Fitting a minibinder to a thioredoxin domain

The target is a thioredoxin domain-containing protein from Psychroflexus, and its site poses a problem of mixed chemistry. Aromatic and aliphatic side chains, mostly on loops, lie among charged and polar groups. A binder has to cover the greasy surface without leaving those groups short of partners.

Target sequence: MDYDEFKPMLQAKDEQTLYVFNFWATWCKPCVEELPYFEKINQRYDNVEVTFVSLDFSTKLNELVIPFANKYKLVSNILLLDDTRSFYWIPDVDENWSGAIPATLIFSKNERAFFEKAFTFEELESEIKNRLP

Starting design, an 81-residue minibinder: MNKNFKKIENATLTDKELGDIEVFDAELVKNEDGKTFAFAVAFHSPKTGKYYPLPTDLTEEELEKYDSMEEVIIAVAKKVQ

Here is the predicted structure of the unmutated complex.
């Protein structure tokens, strides 16, 4: 999908859901290492919706992304964002984002936080708990 | 443009400013407009310790500044650091 299709998903759809978008790629070792932490959050909190946004090249979807999702038993939402306008859409997601991954956007109707870092589970869970509607 | 830039996978590029950049993938494909190119690079920078996915469009004029895929990668990598 391109950014014009992706951008509308960055708006809260109800007042009781915390949205978590994790930007990752199969070639990004720290991204891959934290994926289970996000799945655990999705399983633990009924009012949290996790979406994994792969930034792999779209040509790698069948070869890398899908097998990776199966290997890690990812059950949360999974998207592939492939848009060559990266110098436009990266700052549009967050003005302070350098484009580096792993990166995580957490938002609800009244909350928004962006993190350009790898999480431990404890760090991730703390940020989620602080922002639950 | 008559330059032929080969796809790069799993290579290390050395730059005096950026150090030894680890490139996981880099591709350059001419767009249907015949005048711009889709360039995509995935790399790790030792300078920042971070991982970068950088898909971008380049004009033919921009590409004429470079003699190789390696030079394009280094130029784009400097924009994010």
């Amino acid at each position: 999908m391109d950014y014009d299709e992706f951008k509308p998903m960055l708006q809260a759809k109800d007042e009781q859901t915390l949205y978590v978008f994790n930007f990752w790629a199969t070639w990004c070792k720290p991204c891959v290492e934290e994926l289970p932490y996000f799945e655990k959050i999705n399983q633990r909190y009924d009012n949290v919706e996790v979406t994994f946004v792969s930034l792999d090249f779209s040509t790698k979807l069948n070869e890398l992304v899908i097998p990776f999702a199966n290997k890690y038993k990812l059950v949360s939402n999974i998207l592939l964002l492939d848009d060559t306008r990266s110098f436009y859409w990266i700052p549009d997601v967050d003005e302070n984002w350098s484009g580096a991954i792993p990166a995580t956007l957490i938002f609800s109707k009244n909350e928004r936080a962006f993190f350009e870092k790898a999480f431990t589970f404890e760090e991730l869970e703390s940020e989620i708990k602080n922002r639950l509607p | 443009m008559n330059k032929n830039f080969k796809k790069i996978e799993n290579a290390t590029l050395t730059d005096k400013e950026l150090g030894d950049i680890e490139v996981f993938d880099a591709e350059l494909v001419k767009n249907e407009d015949g005048k711009t190119f889709a360039f995509a690079v995935a790399f790790h920078s030792p300078k920042t310790g971070k991982y970068y996915p950088l898909p971008t469009d380049l004009t033919e004029e921009e590409l004429e500044k470079y003699d190789s895929m390696e030079e394009v990668i280094i130029a784009v990598a400097k924009k994010v650091q």

Every structure and binding outcome here is a computational estimate, and none has been measured. Each variant is built on the best design so far, called the reference, and compared with it.

At the start, the binder's second and third strands cover target W27 and F57, while binder E9 and D25 form salt bridges with target K60. The fourth strand runs from target A100 and I101 across to T84 and S86, and the second helix rests against target F87.

What does A42->V do in the third strand? Result: predicted affinity falls. Alanine touches both target W27 and F57, whereas valine keeps only W27, and binder E9 loses its salt bridge. A branched side chain may fit poorly beside these rings.

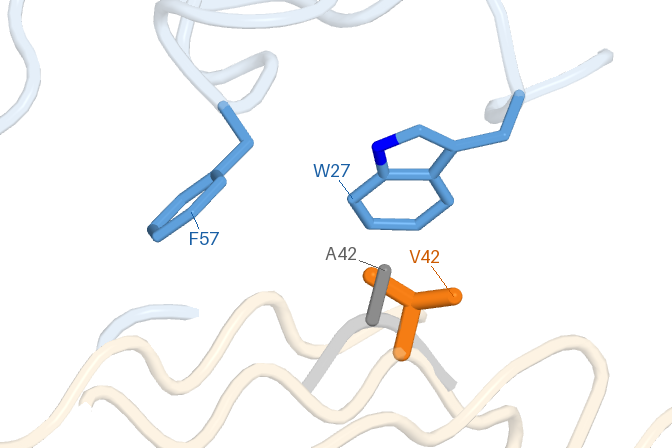
A42->V near target W27 and F57, with the old side chain gray, the new one orange and target residues blue. In every panel, a dashed line is a polar contact in that particular model; a bond that most other predictions lack is treated as absent in the text.

How does A38->L, in the same strand, fare? Result: it underperforms in silico. Leucine rests against target T84, which alanine only grazes, but binder E27 and A42 both lose target F57. The new contact may come at the cost of the fit around that ring.

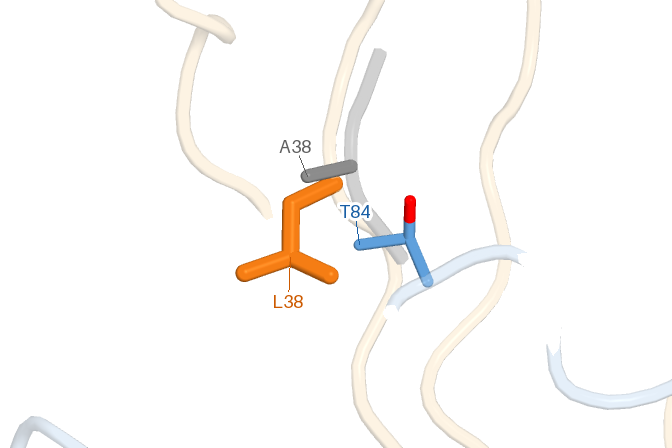
A38->L near target T84.

What about A38->Y with F43->Y, both in the third strand? Result: the score is essentially unchanged. Binder Y38 lies against target D82 and T84 and hydrogen-bonds to D82, while position 43 still only brushes target W27. Binder E27 gains a hydrogen bond to target T59, but the E9 salt bridge goes. Size alone seems not to explain the leucine result, since the larger tyrosine is tolerated here.

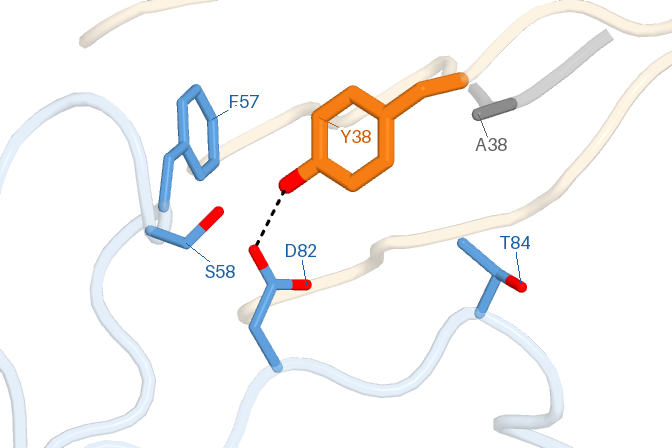
A38->Y near target F57, D82 and T84.

What happens with Y51->R in the fourth strand? Result: predicted affinity holds steady. Like tyrosine, arginine covers target W27, C28 and P30, presumably using its aliphatic stem, and keeps the backbone hydrogen bond to target I101. Binder Y52 gains target S98 and G99, while E27 and A42 lose target F57. Losing those F57 contacts does not always bring a penalty, then.

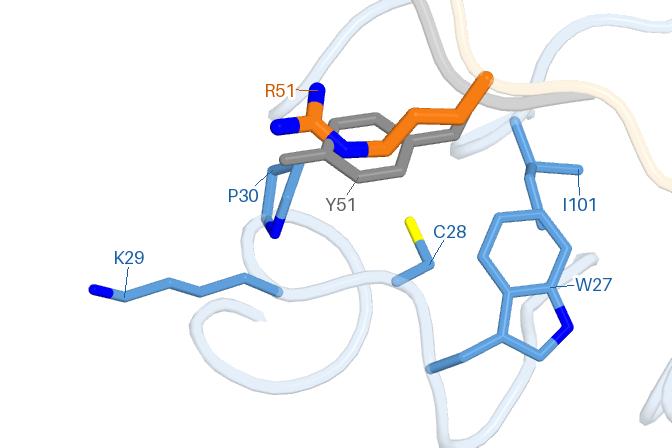
Y51->R near target W27, C28, P30 and I101.

How does P55->Y, further along that strand, compare? Result: the two designs are about level in silico. Proline touches target D83, T84 and S86. Tyrosine keeps T84, reaches target F57 and hydrogen-bonds to the backbone of target L55, D56 and F57. It also adds a backbone link to target S86. The contacts do not explain why these additions bring no gain.

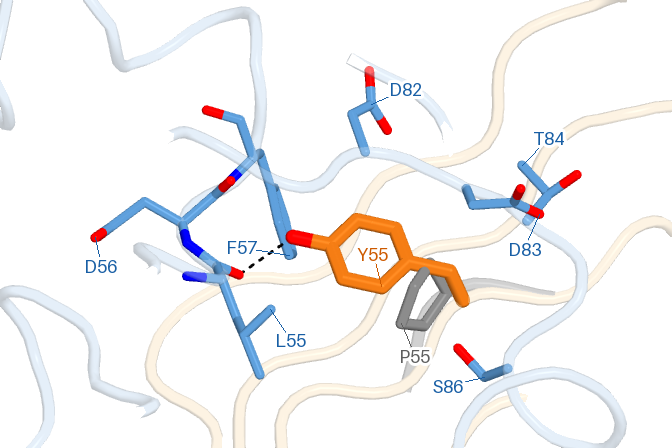
P55->Y near target L55, D56, F57, T84 and S86.

What comes of K50->Y with P55->L, both in the fourth strand? Result: the score hardly moves. Binder Y50 stays on target A100 but cannot make lysine's salt bridge to target E116. Binder L55 reaches target F57 and adds a backbone link to S86. Gains and losses may cancel, or each may matter little.

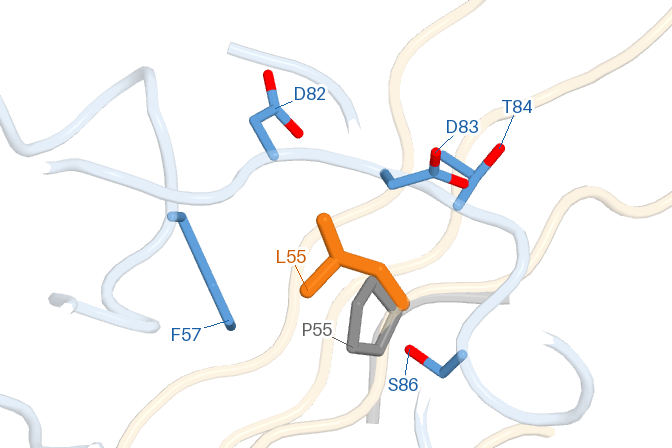
P55->L near target F57, D83, T84 and S86.

What does lengthening an acid with D57->E do? Result: predicted binding stays much the same. Binder D57 rests on target T84 and hydrogen-bonds to it, including backbone to backbone. Glutamate scarcely reaches T84, while binder E27 gains a hydrogen bond to target T59. The aspartate's bonds appear dispensable.

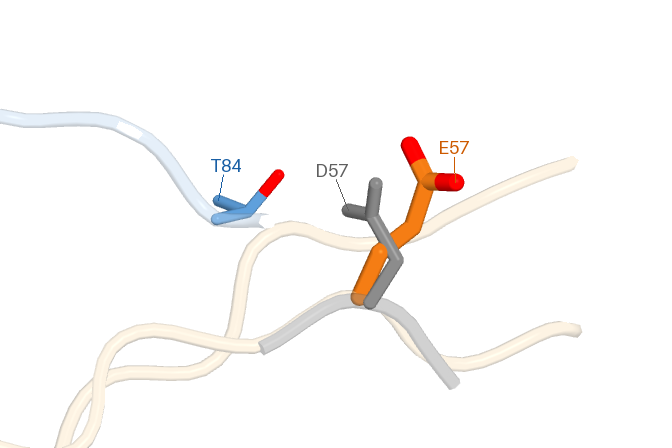
D57->E near target T84.

And P55->L with D57->W? Result: this variant is comparable by the score. Binder L55 lies along target D82, D83 and T84 and links to the backbone of S86. Tryptophan touches target T84 without aspartate's hydrogen bonds. This end of the strand seems to accept bulk without rewarding it.

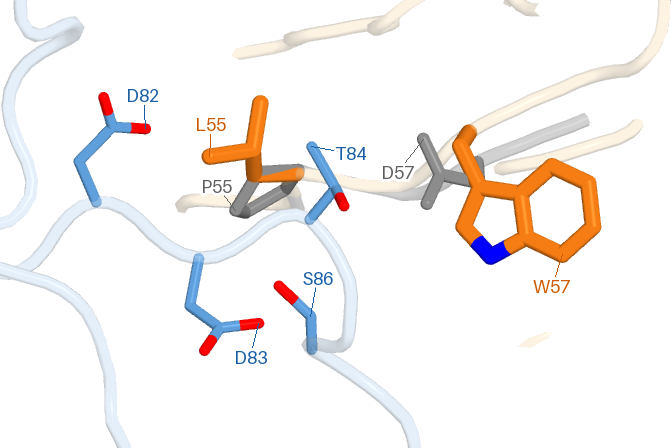
P55->L and D57->W near target D82, D83, T84 and S86.

How does E27->R, in the second strand, fare alongside Y51->E? Result: the pair is predicted to diminish binding. Binder R27 still touches target F57 but puts a positive charge near target K60. Binder E51 keeps target W27, C28 and the I101 backbone bond, yet loses P30. Repulsion or poorer coverage could be responsible, and the pairing cannot separate them.

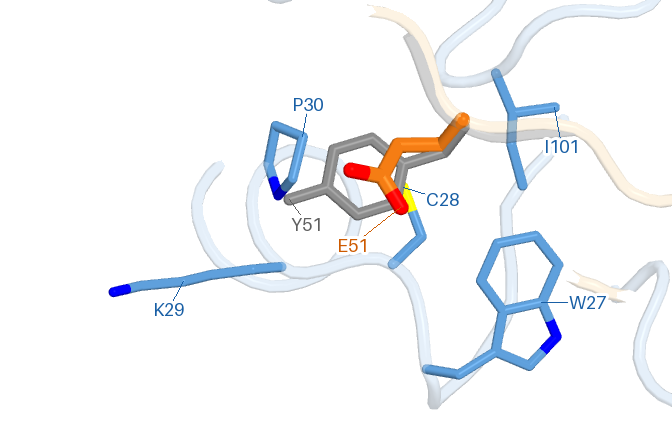
Y51->E near target W27, C28, P30 and I101.

What about E27->K with Y52->L? Result: the variant is inferior by the score. Binder K27 keeps target F57 and forms a salt bridge with target D82, and L52 touches target G99 as well as A100. However, binder A42 loses target F57 and P53 loses target I101. The new bridge apparently does not make up for a looser hydrophobic fit.

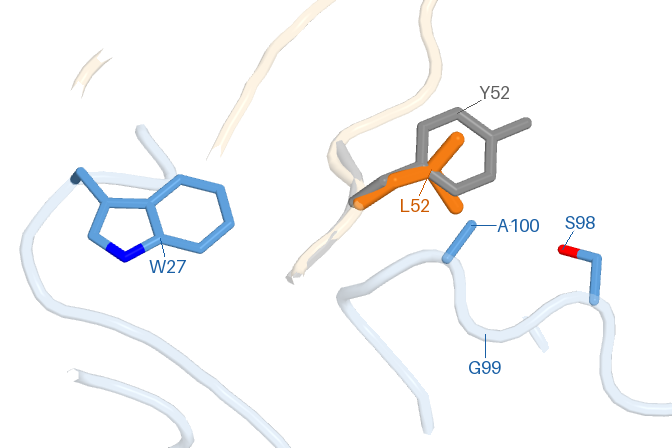
Y52->L near target G99 and A100.

What does A40->R do in the third strand? Result: predicted affinity rises, and this variant becomes the reference. Alanine touches only target F57. Arginine keeps that contact and extends to a salt bridge with target D82, while binder L54 gains target F87. The side chain plausibly suits both neighbours, offering a hydrocarbon stem to the ring and a charged tip to the acid.

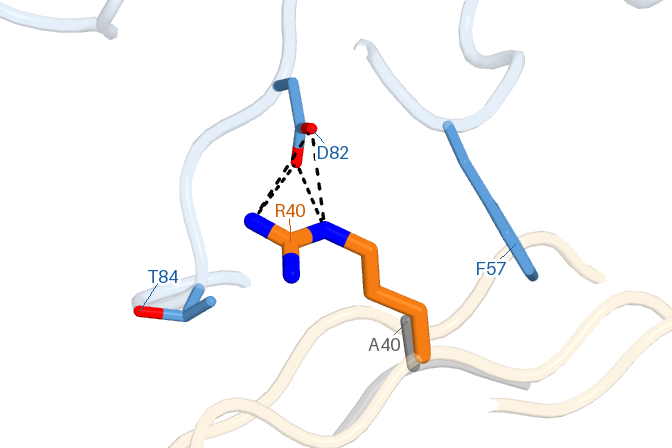
A40->R near target F57, D82 and T84.

With R40 in place, how does Y52->L fare alone? Result: it matches the reference in silico. Leucine again adds target G99 to tyrosine's contact with A100, while binder K50 loses its bridge to target E116. This points to E27->K as the likelier cause of the earlier loss, although the reference has changed since.

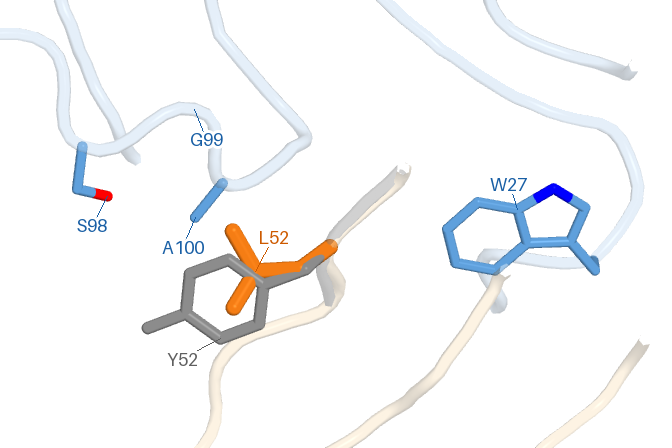
Y52->L near target G99 and A100.

What happens when A42->L joins P53->N? Result: predicted affinity falls sharply. Binder L42 still touches target W27 and F57. Binder P53, however, nestles among target W27, L55 and I101, and asparagine trades all of that for a hydrogen bond to the backbone of target L55. Losing this hydrophobic cluster is a likely cause, though the larger residue at 42 may share the blame.

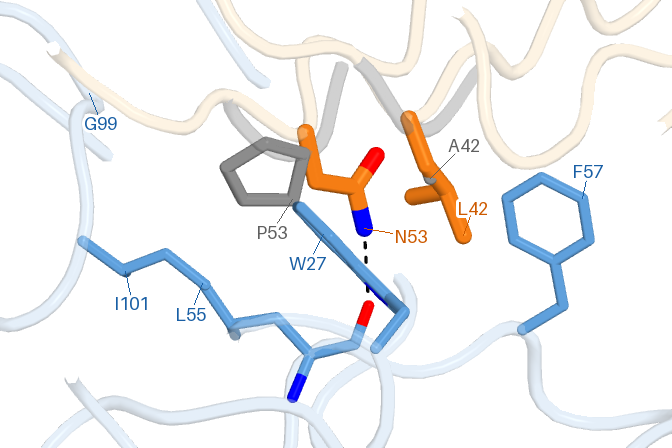
P53->N and A42->L near target W27, L55, F57 and I101.

What is the effect of removing a hydroxyl with Y51->F? Result: there is no appreciable change in the score. Phenylalanine keeps target W27, C28 and P30 and the backbone bond to I101, so the hydroxyl seems to contribute little.

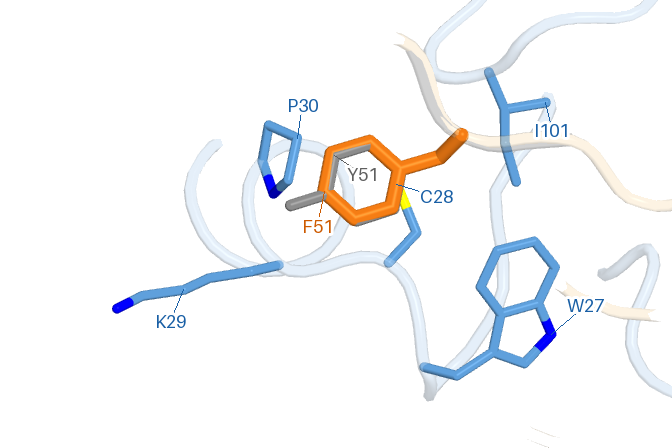
Y51->F near target W27, C28, P30 and I101.

How about neutralizing an acid with D57->N? Result: predicted binding is about the same. Asparagine keeps a hydrogen bond to target T84, though the backbone pairing with it goes and binder T56 leaves target F87. As with the other edits here, the particular side chain appears to matter little.

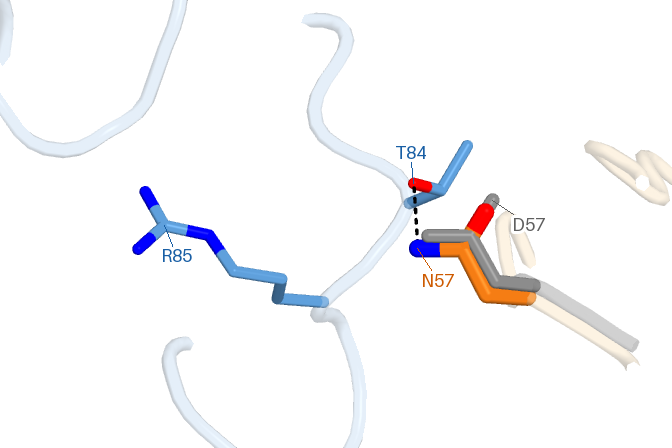
D57->N near target T84 and R85.

What do Y51->H and P55->G do together? Result: the pair is predicted to boost binding and becomes the reference. Histidine preserves tyrosine's contacts. Glycine gives up proline's side-chain contacts but keeps a hydrogen bond to target S86. The backbone pairing with target T84 passes from binder D57 to T56, and binder R40 now touches T84 too, while L54 and T56 lose target F87. Glycine's flexibility may let the strand settle differently, but neither edit is tested alone, so neither can take the credit.

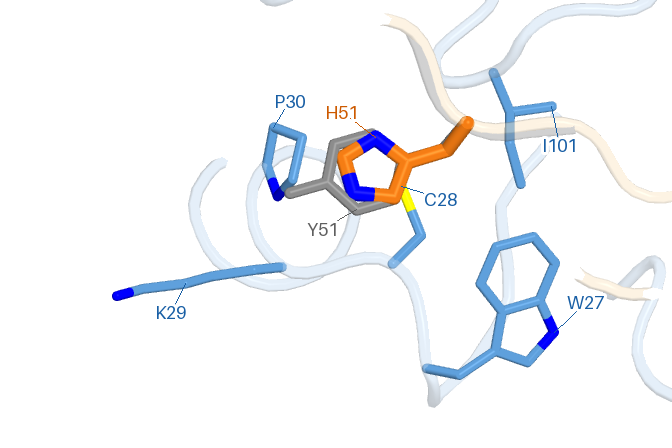
Y51->H near target W27, C28, P30 and I101.

The best design overall carries A40->R, Y51->H and P55->G. It is far superior to the starting design by the score, and its interface is predicted with confidence.

Final design: MNKNFKKIENATLTDKELGDIEVFDAELVKNEDGKTFAFRVAFHSPKTGKHYPLGTDLTEEELEKYDSMEEVIIAVAKKVQ

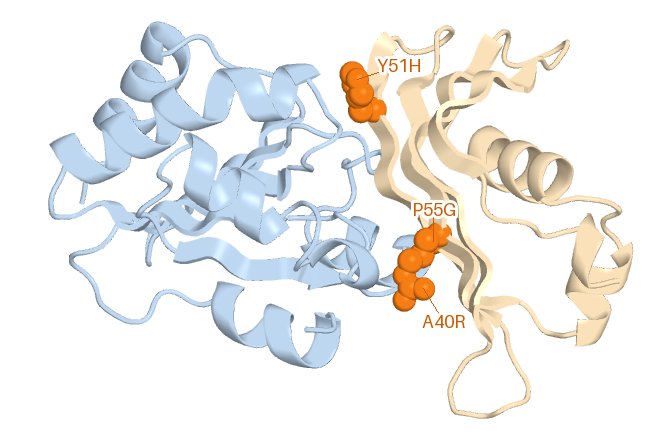
The final complex, with the target pale blue, the binder pale orange and side chains that differ from the start as orange spheres.

The predictions favor a binder that covers target W27, L55, F57 and I101 closely, using F24, a small alanine at 42 and proline at 53. Arginine at binder position 40 reaches past target F57 to D82, and is the one edit that improves the score by itself. Position 51 needs a side chain that spans target W27, C28 and P30 while its backbone pairs with I101. Several qualify, and histidine with glycine at 55 does best. Binder positions 52 and 57 are permissive.

The best design also keeps acids at binder positions 9 and 25 facing target K60, glutamate at 27, and K79 and V80 against target F87. The predictions argue against valine at 42, leucine at 38 and, judging from paired edits only, a positive charge at 27, glutamate at 51, or a polar residue at 53 alongside a bulkier one at 42.